The surface that this nanobody covers on its target, a DUF6894 family protein from Acetobacteraceae, combines a helix bearing acidic and hydrophobic side chains, part of a strand, and loops rich in charged residues.

The target sequence is: MPKYFFHVHDGRSPPDHRGTDFPDLLAARVEAARYGGELLQAHAQTFWNDDEWTIEVTNETGLTLFTLIFMATDAPTLQYRAPTPPRP

The starting binder sequence is: QVQLQESGGGLVQAGGSLRLSCAASGSIGKILRTGWYRQAPGKLRELVAAIFSSGTTGYADSVKGRFTISRDNAKNTVYLQMNSLKAEDTAVYYCNAEIARDGILYDYWGQGTQVTVSS

Residues are numbered sequentially along each chain, not by an antibody scheme. All structures are model-generated, and all effects on binding are predicted from them rather than measured.

At the outset, binder Leu32 and Phe52 lie against the helix around target Tyr35, binder Ser54 and Thr56 hydrogen-bond to target Glu31, and binder Glu98 and Asp107 form salt bridges with target Arg18. Each variant is built on the running best, initially this design.

The first variant, S54E/T56V/Y59H/N96L, replaces both hydrogen-bond partners of target Glu31, a tyrosine grazing target Asp21 and an asparagine bonded to target Arg18. Put simply, the changes are predicted to make the binder stick less tightly. No reliable pose emerges, but trading two hydroxyls for a carboxylate and a methyl group plausibly suits the acidic Glu31 poorly.

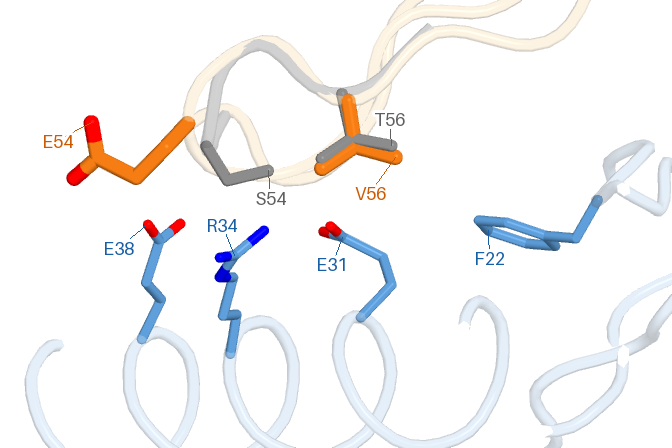
S54E/T56V is laid onto the earlier pose near target Phe22, Glu31 and Arg34, with old side chains gray, new ones orange and target residues blue. Here and below, any dashes link polar atoms that lie close in one sampled model; the discussion ignores those that don't recur across predictions.

S54W/D102S alters the serine bonded to target Glu31 and a CDR3 aspartate with no steady partner. With these changes introduced, predicted affinity falls sharply. The binder cannot be placed with confidence; tryptophan may be too bulky for the serine's site.

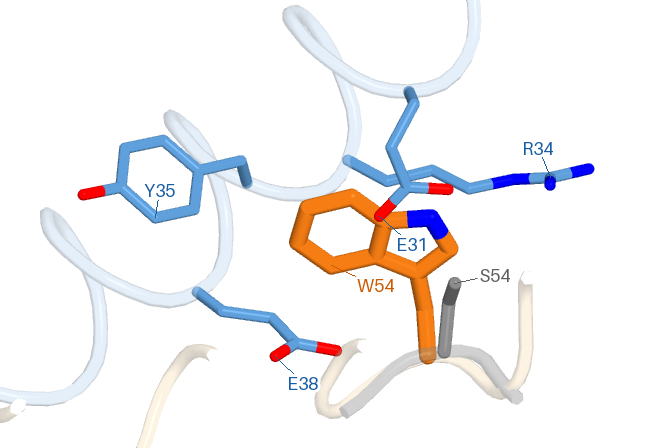
S54W is laid onto the earlier pose beside target Glu31, Arg34, Tyr35 and Glu38.

L32E/Y59E/R101L/G103Y replaces the leucine resting on target Tyr35, Glu38 and Leu39, along with three residues that only brush the target. The binder is expected to hold the target much less firmly. Its pose is uncertain, although a carboxylate would probably be costly against a largely hydrophobic patch that already includes a glutamate.

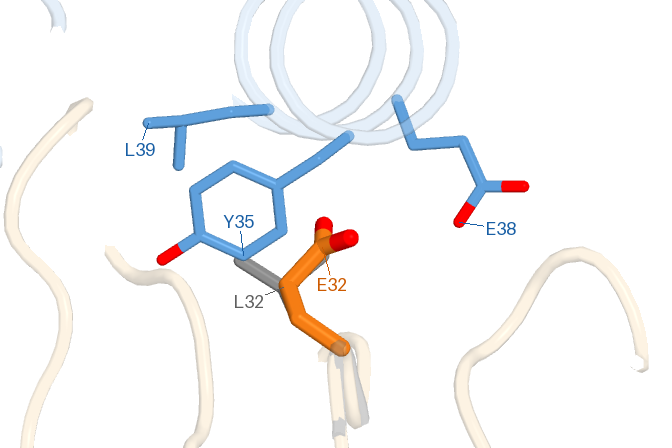
L32E is laid onto the earlier pose against target Tyr35, Glu38 and Leu39.

S54T/T56S/Y59I/A97L swaps the two hydroxyl residues facing target Glu31 and alters two positions with little or no contact. According to the prediction, this variant binds worse than the running best. Keeping the hydroxyls is not enough here, but without a dependable pose the cause remains open.

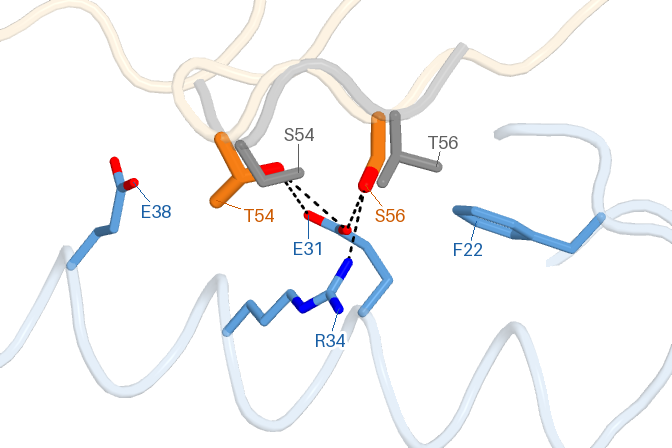
S54T/T56S is shown with target Phe22, Glu31, Arg34 and Glu38.

Y59N/G103V changes the tyrosine near target Asp21 and a CDR3 glycine that skims target Asp10, Arg12, His43 and Thr46. In short, the pair is predicted to loosen binding. The complex is poorly defined; the loop may need glycine's small size or backbone freedom.

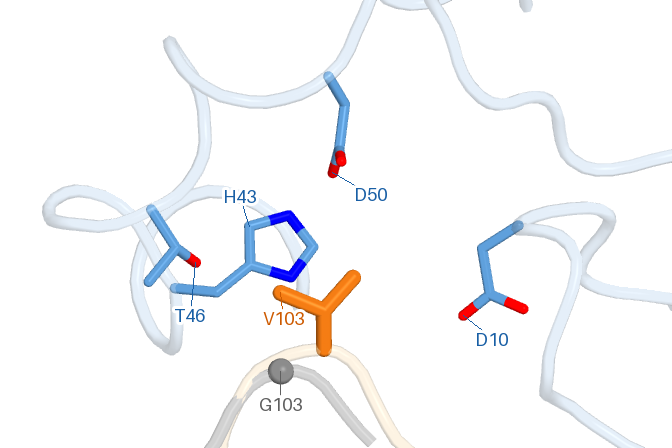
G103V is shown with target Asp10, His43 and Thr46.

G58S/D107E adds a side chain where the binder just reaches target Asp21, and lengthens an acid paired with target Arg18. Predicted affinity rises, and the variant becomes the running best. Binder Ser58 hydrogen-bonds to the backbone of Asp21, Glu107 keeps the salt bridge, and Ser54 now also lies against target Arg34. The added bond is a plausible source of the gain, though the two changes are not tested apart.

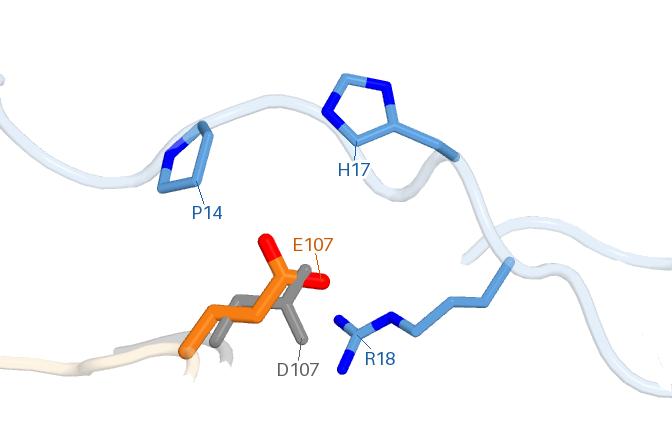
D107E is shown with target Pro14, His17 and Arg18.

R33Y/S54Y/S58Q/E98D alters an arginine bonded to target Asp16 and Thr20, the serines bonded to target Glu31 and Asp21, and a glutamate engaging target Arg18 and Tyr35. The modelled binder holds the target far less firmly. No trustworthy pose is found, perhaps because so many polar contacts are disturbed together.

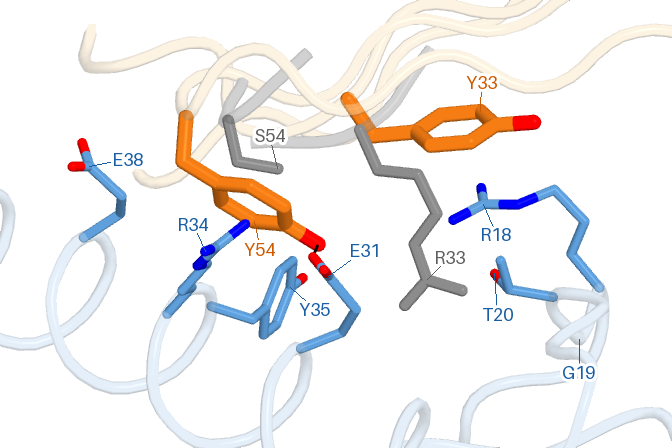
R33Y/S54Y is shown with target Arg18, Thr20, Glu31, Arg34 and Tyr35.

L32M/S53K/R101Y/I104T changes the leucine on the target helix, a serine bonded to target Glu38, an arginine without steady contact and an isoleucine grazing target Arg12 and His43. The prediction has this variant binding better than the running best, which it replaces. Binder Met32 keeps the leucine's partners, Lys53 rests on target Glu38, Thr104 lies against target Arg12 and hydrogen-bonds to it, and Tyr101 remains unengaged. Binder Lys30 also gains hydrogen bonds to target Gln41 and the Glu38 backbone, and the backbone of binder Asp102 gains one to target Thr46. The benefit probably reflects this wider polar network, but no single change can be credited.

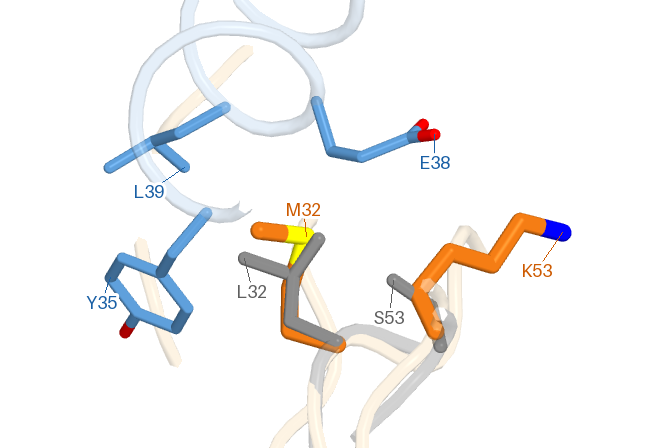
L32M/S53K is shown against target Tyr35, Glu38 and Leu39.

S54Q/E98Y/A100Y/G103N replaces the serine at target Glu31, the glutamate at target Arg18 and Tyr35, an alanine near target Leu39, and the glycine that now shares a backbone hydrogen bond with target Ala42. Put simply, the binder is predicted to stick much less tightly. Its placement is unresolved; every new side chain is larger, so crowding is one possibility.

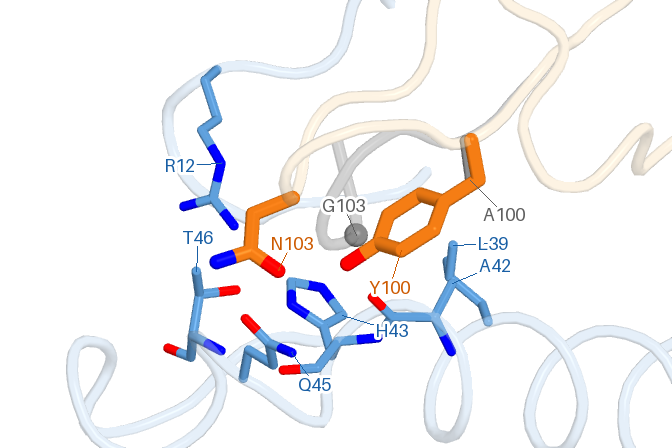
A100Y/G103N is laid onto the earlier pose near target Arg12, Leu39, Ala42 and His43.

S54N/G103T puts modest polar residues in place of the serine at target Glu31 and Arg34 and the glycine at target Ala42. With the pair introduced, computed affinity drops steeply. No firm pose is available, but the result suggests that at least one site tolerates little added bulk.

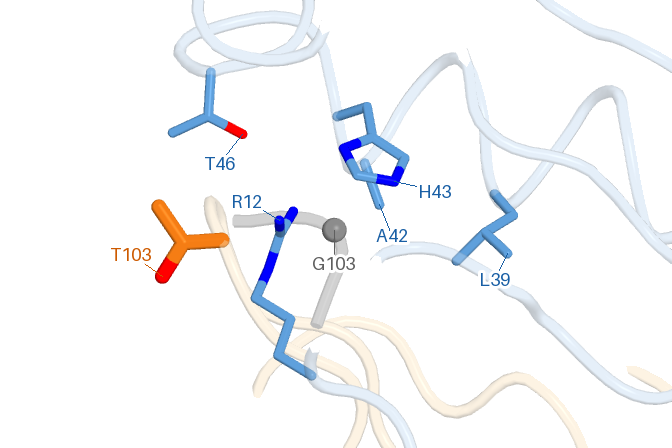
G103T is laid onto the earlier pose near target Arg12, Ala42, His43 and Thr46.

T56I/Y59W changes a threonine now hydrogen-bonded to target Glu31 and Arg34, and the tyrosine skirting target Met1 and Asp21. The binder is expected to grip the target far less firmly. Binder Ile56 still touches Glu31 but makes neither bond, while Trp59 stays peripheral. Binder Ser58 settles against Asp21, but the bond to target Thr46 disappears. Loss of the threonine hydroxyl is the likeliest cause, though it is not isolated.

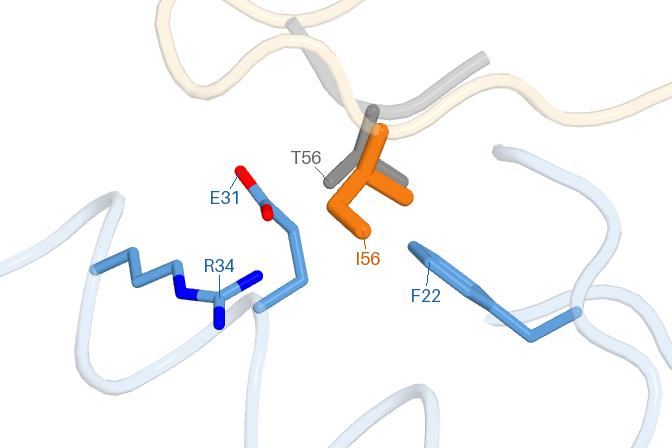
T56I is shown with target Phe22, Glu31 and Arg34.

S54H/Y59K alters the same peripheral tyrosine and the serine bonded to target Glu31. According to the prediction, this variant binds far worse than the running best. Binder His54 lies against target Arg34 and Glu38 and hydrogen-bonds to Glu38 instead of Glu31, suggesting that the new bond is a poor substitute. The lysine may also contribute.

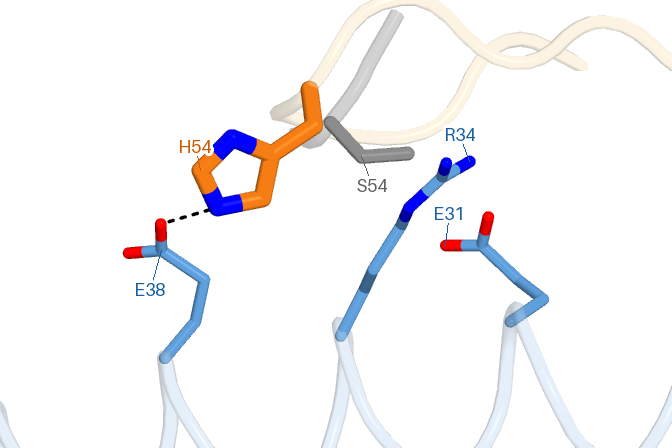
S54H is shown with target Glu31, Arg34 and Glu38.

T56R/E98D/D102Y/T104L replaces residues bonded, respectively, to target Glu31 and Arg34, Arg18 and Tyr35, Thr46, and Arg12. In brief, the set is predicted to weaken binding greatly. The new contacts cannot be assigned, but leucine cannot make threonine's side-chain hydrogen bond, and the incoming arginine might repel target Arg34.

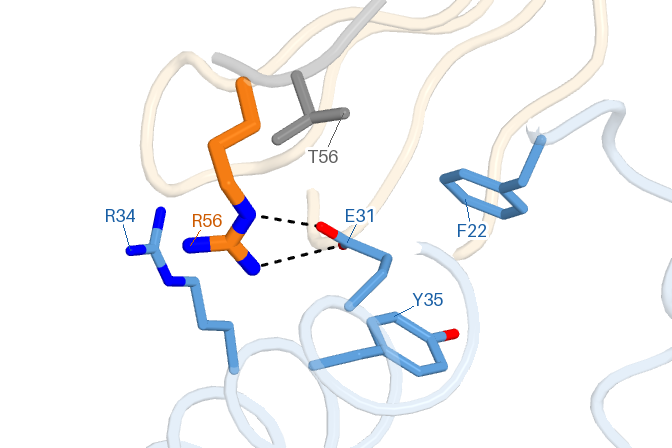
T56R is shown with target Phe22, Glu31, Arg34 and Tyr35.

S54T/T104A adds a methyl group to the serine at target Glu31 and trims the threonine bonded to target Arg12. With both introduced, predicted affinity falls. Binder Thr54 keeps its hydrogen bond, whereas Ala104 merely touches Arg12. The CDR3 backbone gains a bond to Arg12 but loses those to target Ala42 and Thr46, so the cost may lie mainly in this loop.

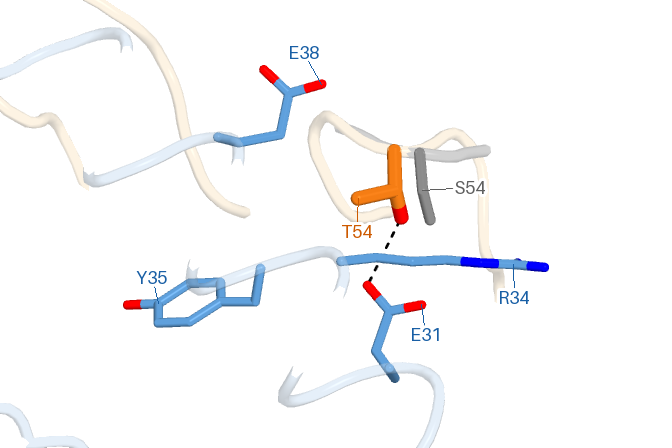
S54T is shown with target Glu31, Arg34, Tyr35 and Glu38.

R33T/N96S shortens an asparagine that now only grazes target Arg18, and removes the arginine that bonds to target Asp16 and Thr20 while sitting close to Arg18's like charge. The modelled binder holds the target less firmly. Both new residues hydrogen-bond to Arg18, yet the Asp16 salt bridge is gone, as are the bridges from binder Glu98 and Glu107 to Arg18 and the bond to target Thr46. Relieving the apparent repulsion seems not to repay these losses.

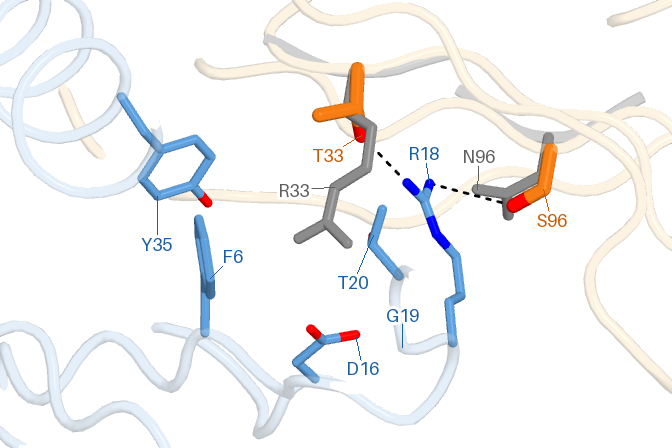
R33T/N96S is shown with target Asp16, Arg18, Thr20 and Tyr35.

A50D/A100T replaces two alanines, the first without steady contact and the second brushing target Leu39 and Ala42. The variant is predicted to bind better than the running best and is carried forward. Binder Asp50 forms a salt bridge with target Arg18 and a hydrogen bond with target Thr20, while binder Thr100 rests on Leu39. Binder Arg33 gives up its Thr20 bond to lie against target Arg18 and Tyr35, binder Leu47 replaces Tyr37 against Arg18, and binder Lys30 loses its packing against target Glu38. An acid near two arginines plausibly eases their repulsion, although the added contact with Leu39 may matter too.

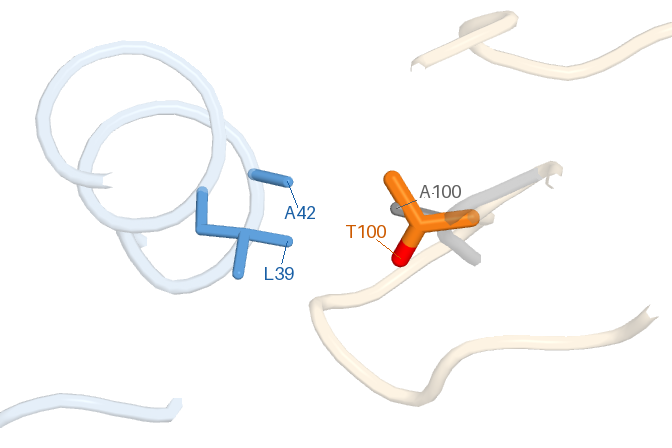
A100T is shown with target Leu39 and Ala42.

The best design overall thus carries L32M/A50D/S53K/G58S/A100T/R101Y/I104T/D107E. It is predicted to bind far better than the starting design, through a confidently modelled interface.

Its sequence is: QVQLQESGGGLVQAGGSLRLSCAASGSIGKIMRTGWYRQAPGKLRELVADIFKSGTTSYADSVKGRFTISRDNAKNTVYLQMNSLKAEDTAVYYCNAEITYDGTLYEYWGQGTQVTVSS

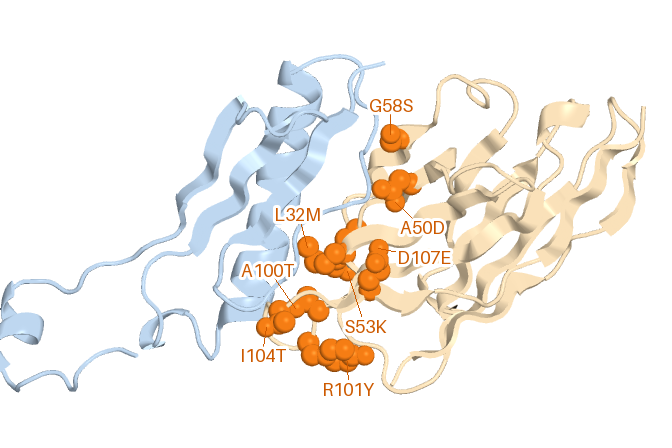
The final complex is shown with the target pale blue, the binder pale orange and side chains that differ from the start as orange spheres.

Along the target helix, the predictions favor a binder with hydrophobic side chains around target Tyr35 and Leu39, here Met32, Leu105 and Phe52, although the latter two are never varied. They also favor small hydroxyl residues, binder Ser54 and Thr56, facing target Glu31. Across the loops, the preferred design pairs binder Arg33 with target Asp16 and binder Asp50 with target Arg18, and offers short polar side chains, Ser58 and Thr104, to the target's Asp21 backbone and Arg12. Binder Glu98 keeps its hydrogen bond to target Tyr35, though its salt bridge and that of Glu107 do not feature in the final interface.

The predictions disfavor an acid at binder position 32, added bulk at 54 or 103, and replacement of Arg33, Thr56 or Glu98. Every variant altering binder Tyr59 also loses, which its slight contacts do not explain. Because the changes always come in groups, these preferences are inferences, but together they favor keeping the existing hydrogen bonds to target Glu31 while adding compact polar side chains where the binder makes little contact.